Scientist: The target is a glycoside hydrolase family 81 protein from Mycenaceae, possibly just one domain of it.

Target sequence: MYTNPPTFCPNMRFTIFASALFAAVGLVHAADDRLLFTIPAGDSMDKFTADFTDACTNWQPALDQGLTFVEALVEPGDFSGKNADTEAKIVCSFTDGTTIETFTNDVAASLGATPA

Starting nanobody, numbered sequentially along the chain: QVQLQESGGGLVAAGGSLRLSCAASGNTFGIIVMGWYRQAPGKERELVASISRDGIANYADSVKGRFTISRDNAKNTVYLAMASLKPEDTAVYYCAAIKPRELTPSGSIREVDQYWGQGTQVTVSS

Structure prediction before any mutation:
Amino acid sequence: MYTNPPTFCPNMRFTIFASALFAAVGLVHAADDRLLFTIPAGDSMDKFTADFTDACTNWQPALDQGLTFVEALVEPGDFSGKNADTEAKIVCSFTDGTTIETFTNDVAASLGATPA
Amino acid sequence: QVQLQESGGGLVAAGGSLRLSCAASGNTFGIIVMGWYRQAPGKERELVASISRDGIANYADSVKGRFTISRDNAKNTVYLAMASLKPEDTAVYYCAAIKPRELTPSGSIREVDQYWGQGTQVTVSS
């Protein structure tokens, strides 16, 4: 969902007992597949976001398995909301129609991003 | 608990165009992917195009450049614009939606449910 923020989020606001759900965008990131990475040296966050999104959506090992793209997410900053120009929380995920599979570490490594 | 209704199929001459629509109803909150599959006689069902909730589209190689998937989130509807149609595109086209089955308190989306429409026939004549 979403994104974000927003608002999504929402989220805002809970938000009065939107308690099991999400604002601004939808929401179902309660499973937190996001991983924190330092973006490649010399990249802006905008460039990294474009590169990660492109690499994830075209991730050949997933496409070779016939998987369906689900999400390429880049949220600037760490889990405390700091370091938004050098770190990002990221996800790359696909599905076979039964489960979600993630390729986040592999895609990040291919771009030179490193775990933070 | 998600119902999918396709429309827009039919007979068209080669080189022509069609636009398929798929409206989702029922418990549509949380659908993460919608897409189109097709099955020609004697062949396995194959992915044609998909679009994520964030609007990222993917296409089978055989349709790139000719087909465009789009989504109207306000109407819970996905569309497949098909141009430059070939006899090889003849098939039953099925709409699909993918929705996470349940989030656990520990937070992973691991299992999904996949929902299908009834199919709409597309026939491309020479």
């Amino acid at each position: 969902m979403y994104t974000n923020p927003p608002t999504f989020c929402p989220n805002m606001r809970f938000t009065i007992f939107a308690s099991a759900l999400f604002a601004a965008v939808g929401l179902v990131h309660a499973a937190d597949d996001r991983l924190l990475f330092t973006i490649p040296a010399g990249d802006s966050m905008d460039k990294f976001t474009a590169d990660f999104t492109d690499a994830c959506t075209n991730w050949q090992p997933a496409l070779d398995q016939g998987l369906t793209f689900v999400e390429a997410l880049v949220e600037p900053g760490d889990f405390s909301g700091k370091n938004a120009d050098t770190e990002a929380k990221i996800v790359c995920s696909f599905t076979d129609g039964t489960t979600i599979e993630t390729f986040t570490n592999d895609v990040a490594a291919s771009l030179g991003a490193t775990p933070a | 608990q998600v119902q999918l209704q396709e429309s827009g199929g039919g007979l068209v001459a080669a080189g022509g165009s069609l636009r398929l629509s798929c409206a989702a109803s029922g418990n549509t909150f949380g659908i993460i992917v919608m897409g189109w599959y097709r099955q020609a006689p004697g062949k396995e069902r194959e992915l044609v195009a998909s679009i994520s909730r964030d609007g990222i589209a993917n296409y089978a190689d055989s349709v790139k450049g000719r087909f465009t998937i789009s989504r109207d989130n306000a109407k819970n509807t996905v569309y497949l614009a098909m141009a430059s149609l070939k006899p090889e595109d003849t098939a039953v086209y099925y709409c699909a939606a993918i929705k996470p089955r349940e989030l656990t308190p520990s937070g992973s989306i691991r299992e999904v449910d996949q929902y299908w429409g009834q199919g709409t026939q597309v026939t491309v004549s020479s």

All structures and outcomes here come from computation rather than experiment.

What happens with N58->Q and R110->I in the nanobody?

Colleague: The pair outperforms the starting design in silico and is carried forward. In CDR2, N58 hydrogen-bonds to the backbone of target T57. In a shifted pose, the longer Q58 instead bonds to the target backbone at L67 and F69 and lies against L63, T68 and F69. In CDR3, position 110 keeps its backbone bond to target I100. Glutamine's reach may explain the gain, but neither change is tested alone.

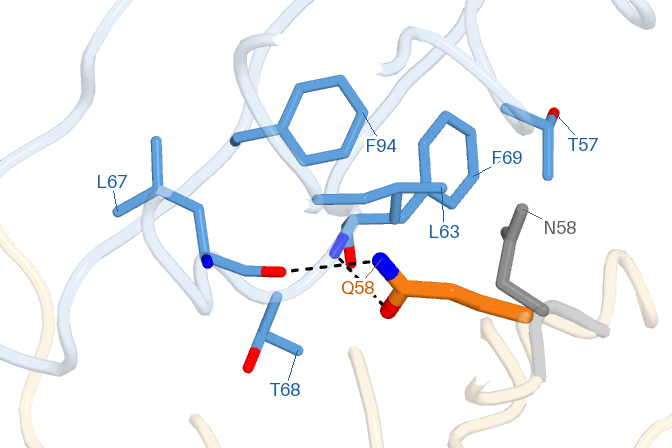
N58->Q near target T57, L63, L67, T68 and F69, with the old side chain gray, the new one orange and target residues blue. The close-ups each come from a single predicted structure, whose polar contacts are dashed; the text goes by what most predictions agree on, which may be fewer bonds.

Scientist: What about S52->P with I98->V?

Colleague: That underperforms the best design so far by a wide margin in silico. Previously, binder S52 rests on target F69 and binder I98 on target T68, both strand residues. The variant has no reliable pose, so any explanation is tentative: proline may distort CDR2, or valine may be too short.

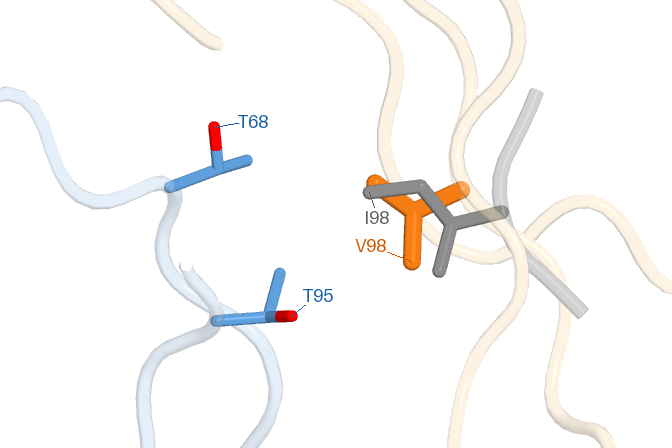
I98->V with target T68 and T95.

Scientist: And S108->R with E111->K, both in CDR3?

Colleague: In silico, this step greatly outperforms the best design so far, and both changes stay. Binder S108 hydrogen-bonds to the backbone of target D33, whereas R108 forms salt bridges with both D33, in a loop, and E71, in a strand. Binder K111 settles against target T99, which E111 only grazes. Arginine's broad, positively charged tip suits two neighboring acids and plausibly supplies much of the gain.

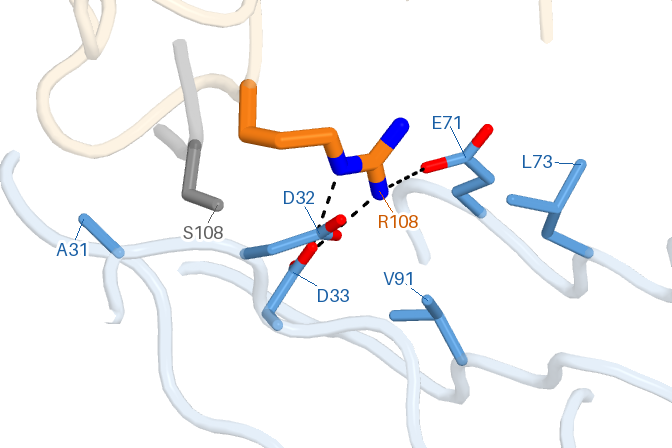
S108->R among target D32, D33, E71, L73 and V91.

Scientist: Suppose we then make R108->K and K111->Y.

Colleague: The result underperforms in silico. The pose moves, and binder K108 keeps the salt bridge to target D33 but not to E71. Binder Y111 contacts target T99, as lysine does. Positive charge alone may not suffice at 108, though the tyrosine could also contribute.

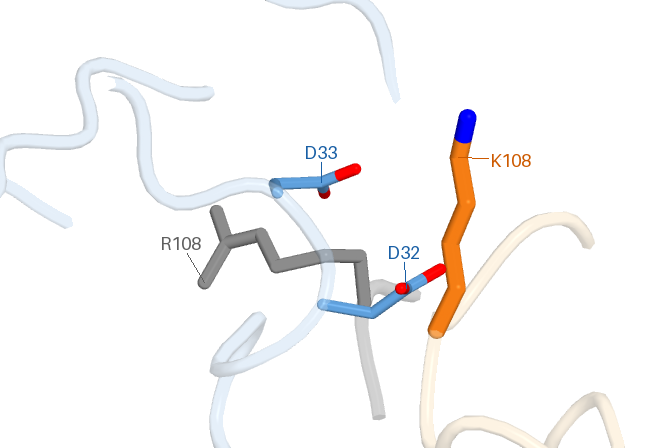
R108->K beside target D32 and D33.

Scientist: How do Q58->Y and R108->H fare?

Colleague: They underperform heavily in silico. In an altered pose, binder Y58 retains only the contact with target L63, losing both backbone bonds. Binder H108 hydrogen-bonds to target R34 but makes neither salt bridge, as might be expected of a shorter, mostly neutral side chain.

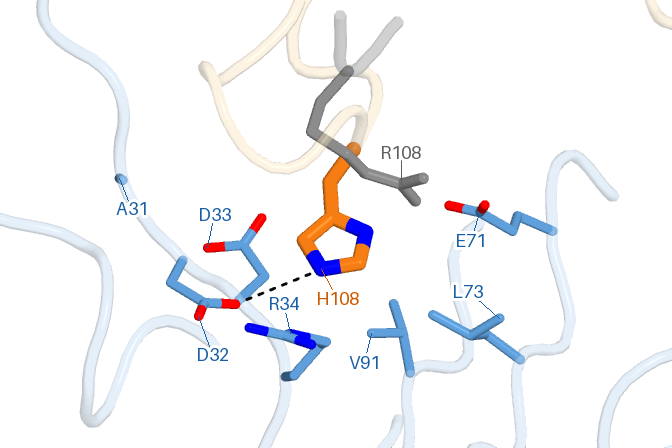
R108->H with target D32, D33, R34 and E71.

Scientist: What do V33->S and I98->Y do?

Colleague: Together they underperform the best design so far by a long way in silico. In CDR1, V33 only skims the target, while S33 bonds to the backbone of target F69. Binder Y98 adds a hydrogen bond to target T68 and reaches T95 and G97. These added contacts don't explain the loss; perhaps the original hydrophobic residues support the nanobody's loops.

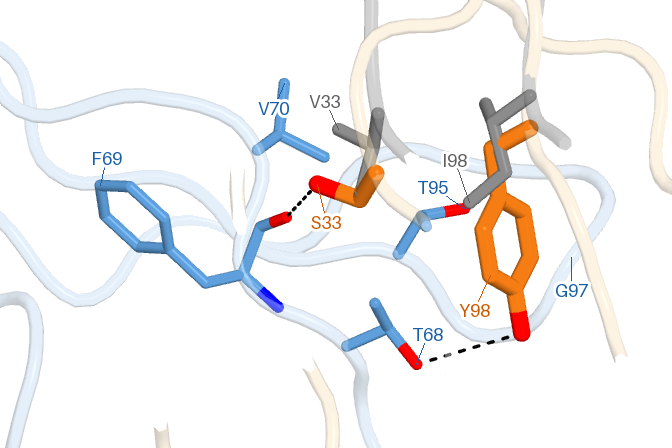
V33->S and I98->Y near target T68, F69, V70, T95 and G97.

Scientist: And I32->S on its own?

Colleague: It underperforms in silico. Binder I32, in CDR1, just brushes target V70, and serine has no stable target contact. So small a difference hardly accounts for the result, although isoleucine may help shape the loop.

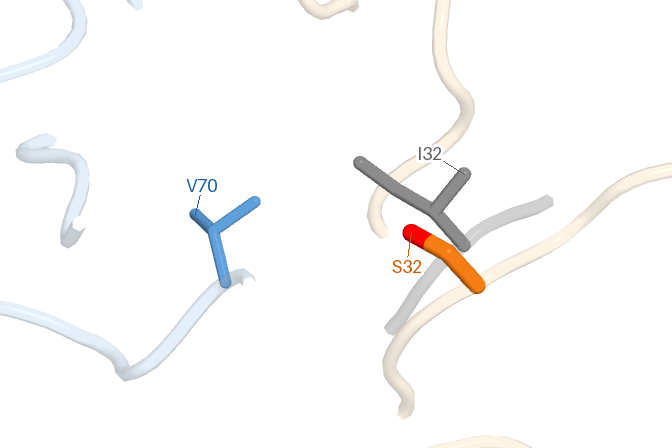
I32->S near target V70.

Scientist: What comes of I110->T with V112->T?

Colleague: In silico, the two threonines underperform the best design so far. Binder position 110 has little contact either way. Binder V112 nestles against target T95, G97 and T98. T112 keeps the backbone bond to T98 but trades that packing for hydrogen bonds, which may not repay the cost of shedding water from a hydroxyl.

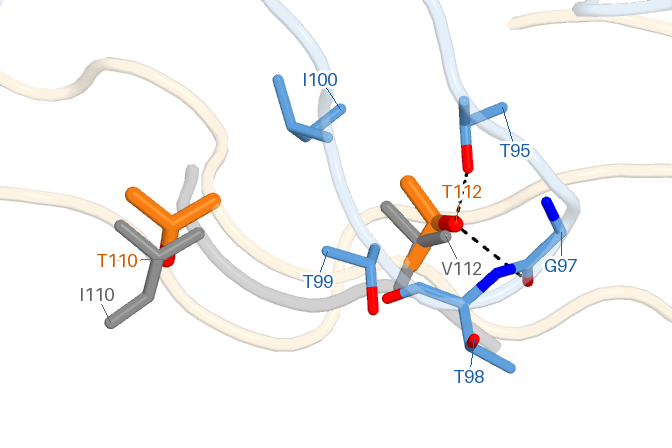
I110->T and V112->T along target T95, G97, T98, T99 and I100.

Scientist: How about I56->M in CDR2?

Colleague: It performs about the same in silico, so isoleucine stays. Binder I56 lies against target F69 and the helix residues T53 and T57. Methionine keeps T53 and F69, suggesting that either hydrophobic side chain can cover this patch.

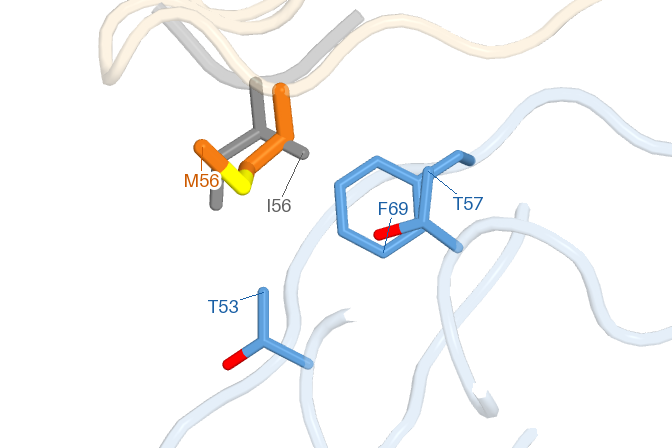
I56->M against target T53, T57 and F69.

Scientist: And D113->N?

Colleague: This change comes out level in silico and isn't kept. Both binder residues scarcely reach target G97, so the negative charge seems to matter little here.

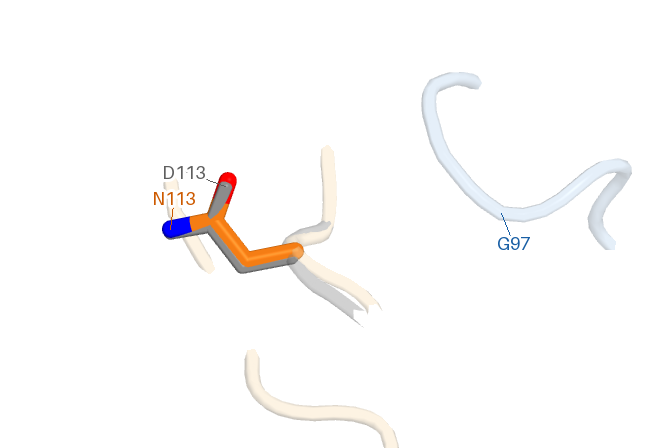
D113->N near target G97.

Scientist: What about R108->G with Q114->R?

Colleague: That combination underperforms in silico. With no side chain, binder G108 loses both salt bridges, and the pose shifts. Binder R114 keeps glutamine's contact with target G97 and adds a bond to the backbone of D96, which apparently cannot compensate.

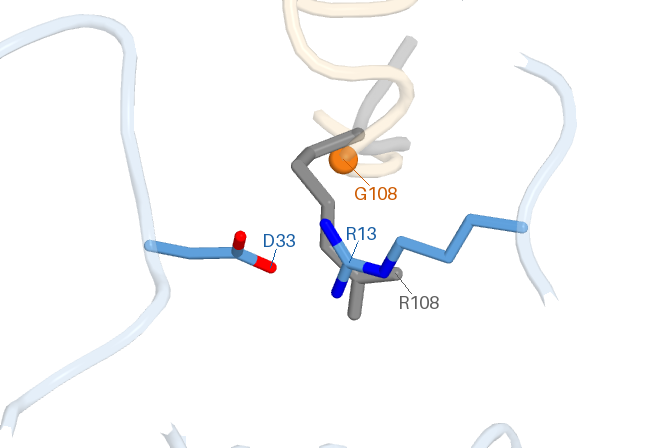
R108->G with target R13 and D33.

Scientist: Suppose we make Q58->I and V112->F.

Colleague: The variant severely underperforms in silico. Binder Q58 had bonded to the backbone of target L67 and F69, and binder V112 had fitted against target T95, G97 and T98. No trustworthy pose emerges now. Isoleucine's side chain cannot form those bonds, and phenylalanine may be too bulky.

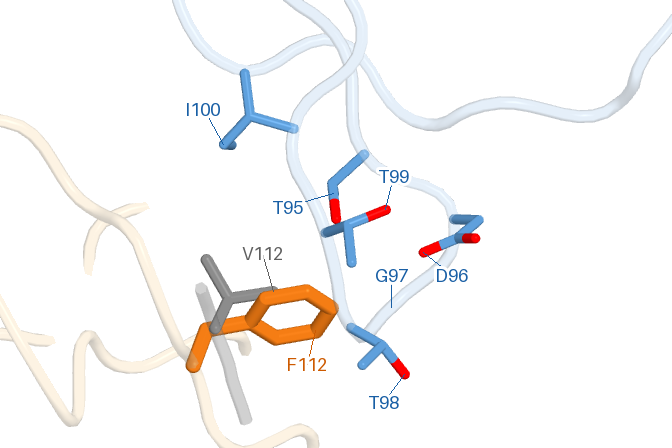
V112->F laid onto the earlier pose, near target T95, G97 and T98.

Scientist: And Q58->W with V112->N?

Colleague: These also underperform drastically in silico. Again the placement is too uncertain to read new contacts. Tryptophan might crowd glutamine's site by target L63 and F69, and asparagine is polar where valine packs, but the effects can't be separated.

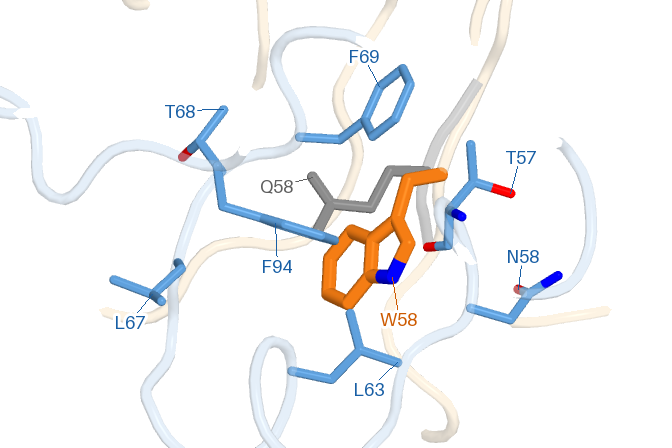
Q58->W laid onto the earlier pose, near target L63, L67, T68 and F69.

Scientist: What does S106->I do?

Colleague: It outperforms the best design so far in silico and is carried forward. Binder S106, in CDR3, hardly meets target A31, while isoleucine sits against both A31 and D32, where a helix gives way to a loop. Binder T104 also gains a bond to the A31 backbone. The larger nonpolar side chain probably buries more surface and steadies this part of CDR3.

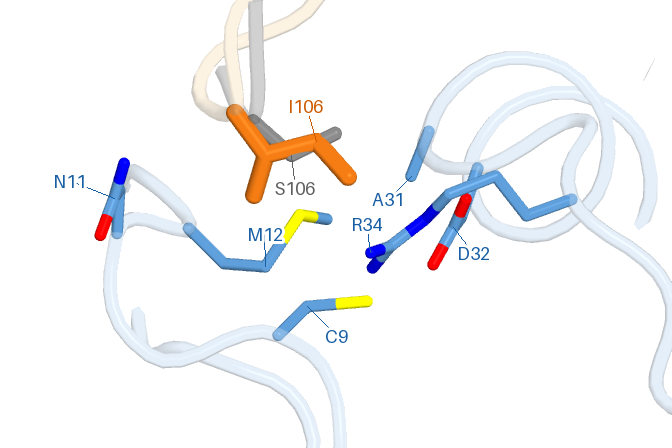
S106->I with target A31, D32 and R34.

Scientist: How do R101->D and K111->Y compare?

Colleague: They underperform sharply in silico. Binder D101 loses arginine's faint contact with target T98, while binder Y111 leans on T98 and T99, where lysine only grazes T98. The pose shifts, separating binder Y37, Q58 and D61 from target T68, L63 and Q60, respectively. Losing two positive charges near an acidic target may also hurt.

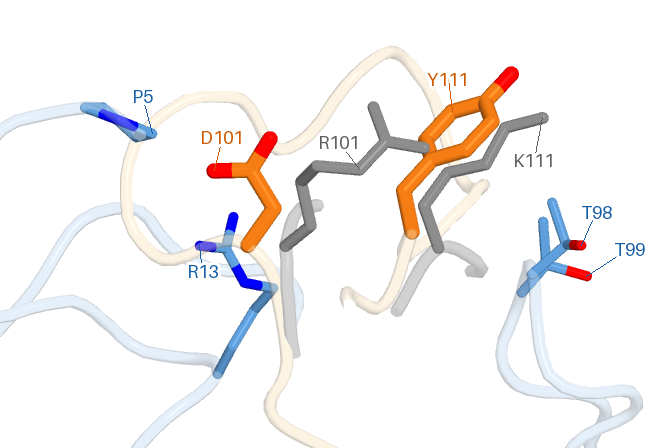
R101->D and K111->Y with target T98 and T99.

Scientist: And T104->L with D113->Y?

Colleague: In silico, the pair underperforms by a large margin. Binder T104 lies against target A31 and bonds to its backbone. Leucine, lacking a hydroxyl, touches A30 instead, and binder I106 loses A31 too. Binder Y113 remains as marginal to target G97 as aspartate, so position 104 is the likelier cause.

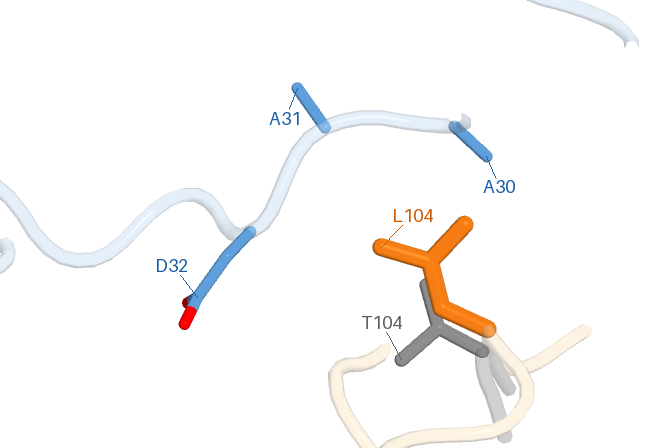
T104->L beside target A30, A31 and D32.

Scientist: Which design is best overall?

Colleague: The one carrying N58->Q, S106->I, S108->R, R110->I and E111->K. It far outperforms the start in silico, with a confidently predicted interface.

Its sequence is: QVQLQESGGGLVAAGGSLRLSCAASGNTFGIIVMGWYRQAPGKERELVASISRDGIAQYADSVKGRFTISRDNAKNTVYLAMASLKPEDTAVYYCAAIKPRELTPIGRIIKVDQYWGQGTQVTVSS

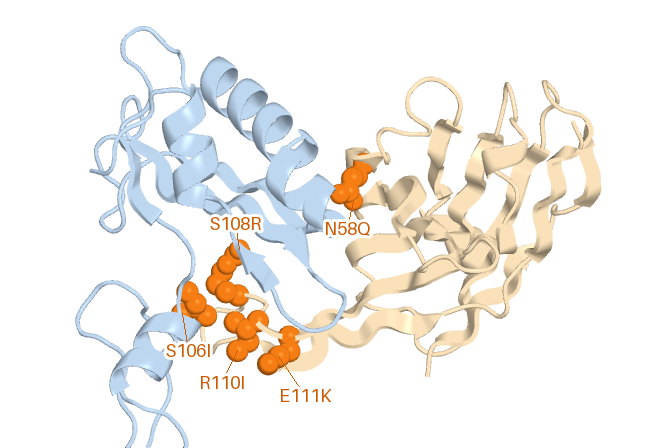
The whole final complex, with the target pale blue, the binder pale orange and side chains that differ from the start as orange spheres.

Scientist: So what does this target want from a binder?

Colleague: The predictions favor arginine at binder 108, spanning target D33 and E71, and glutamine at binder 58, bonding to the backbone of target L67 and F69. Around target A31, they favor threonine at binder 104 for its hydrogen bond and isoleucine at 106 for packing. Binder 110 and 112 pair through their backbones with target I100 and T98, with compact, nonpolar valine preferred at 112. Binder S52 and a hydrophobic residue at 56 cover target F69, while binder I98 and framework Y37 meet target T68.

The predictions disfavor serine at binder 32. From paired changes, and so less certainly, they also disfavor replacing binder R108, Q58 or T104, proline at 52, tyrosine at 111, and bulky or polar residues at 112. Avoid trading hydrophobic side chains for polar ones merely to add hydrogen bonds.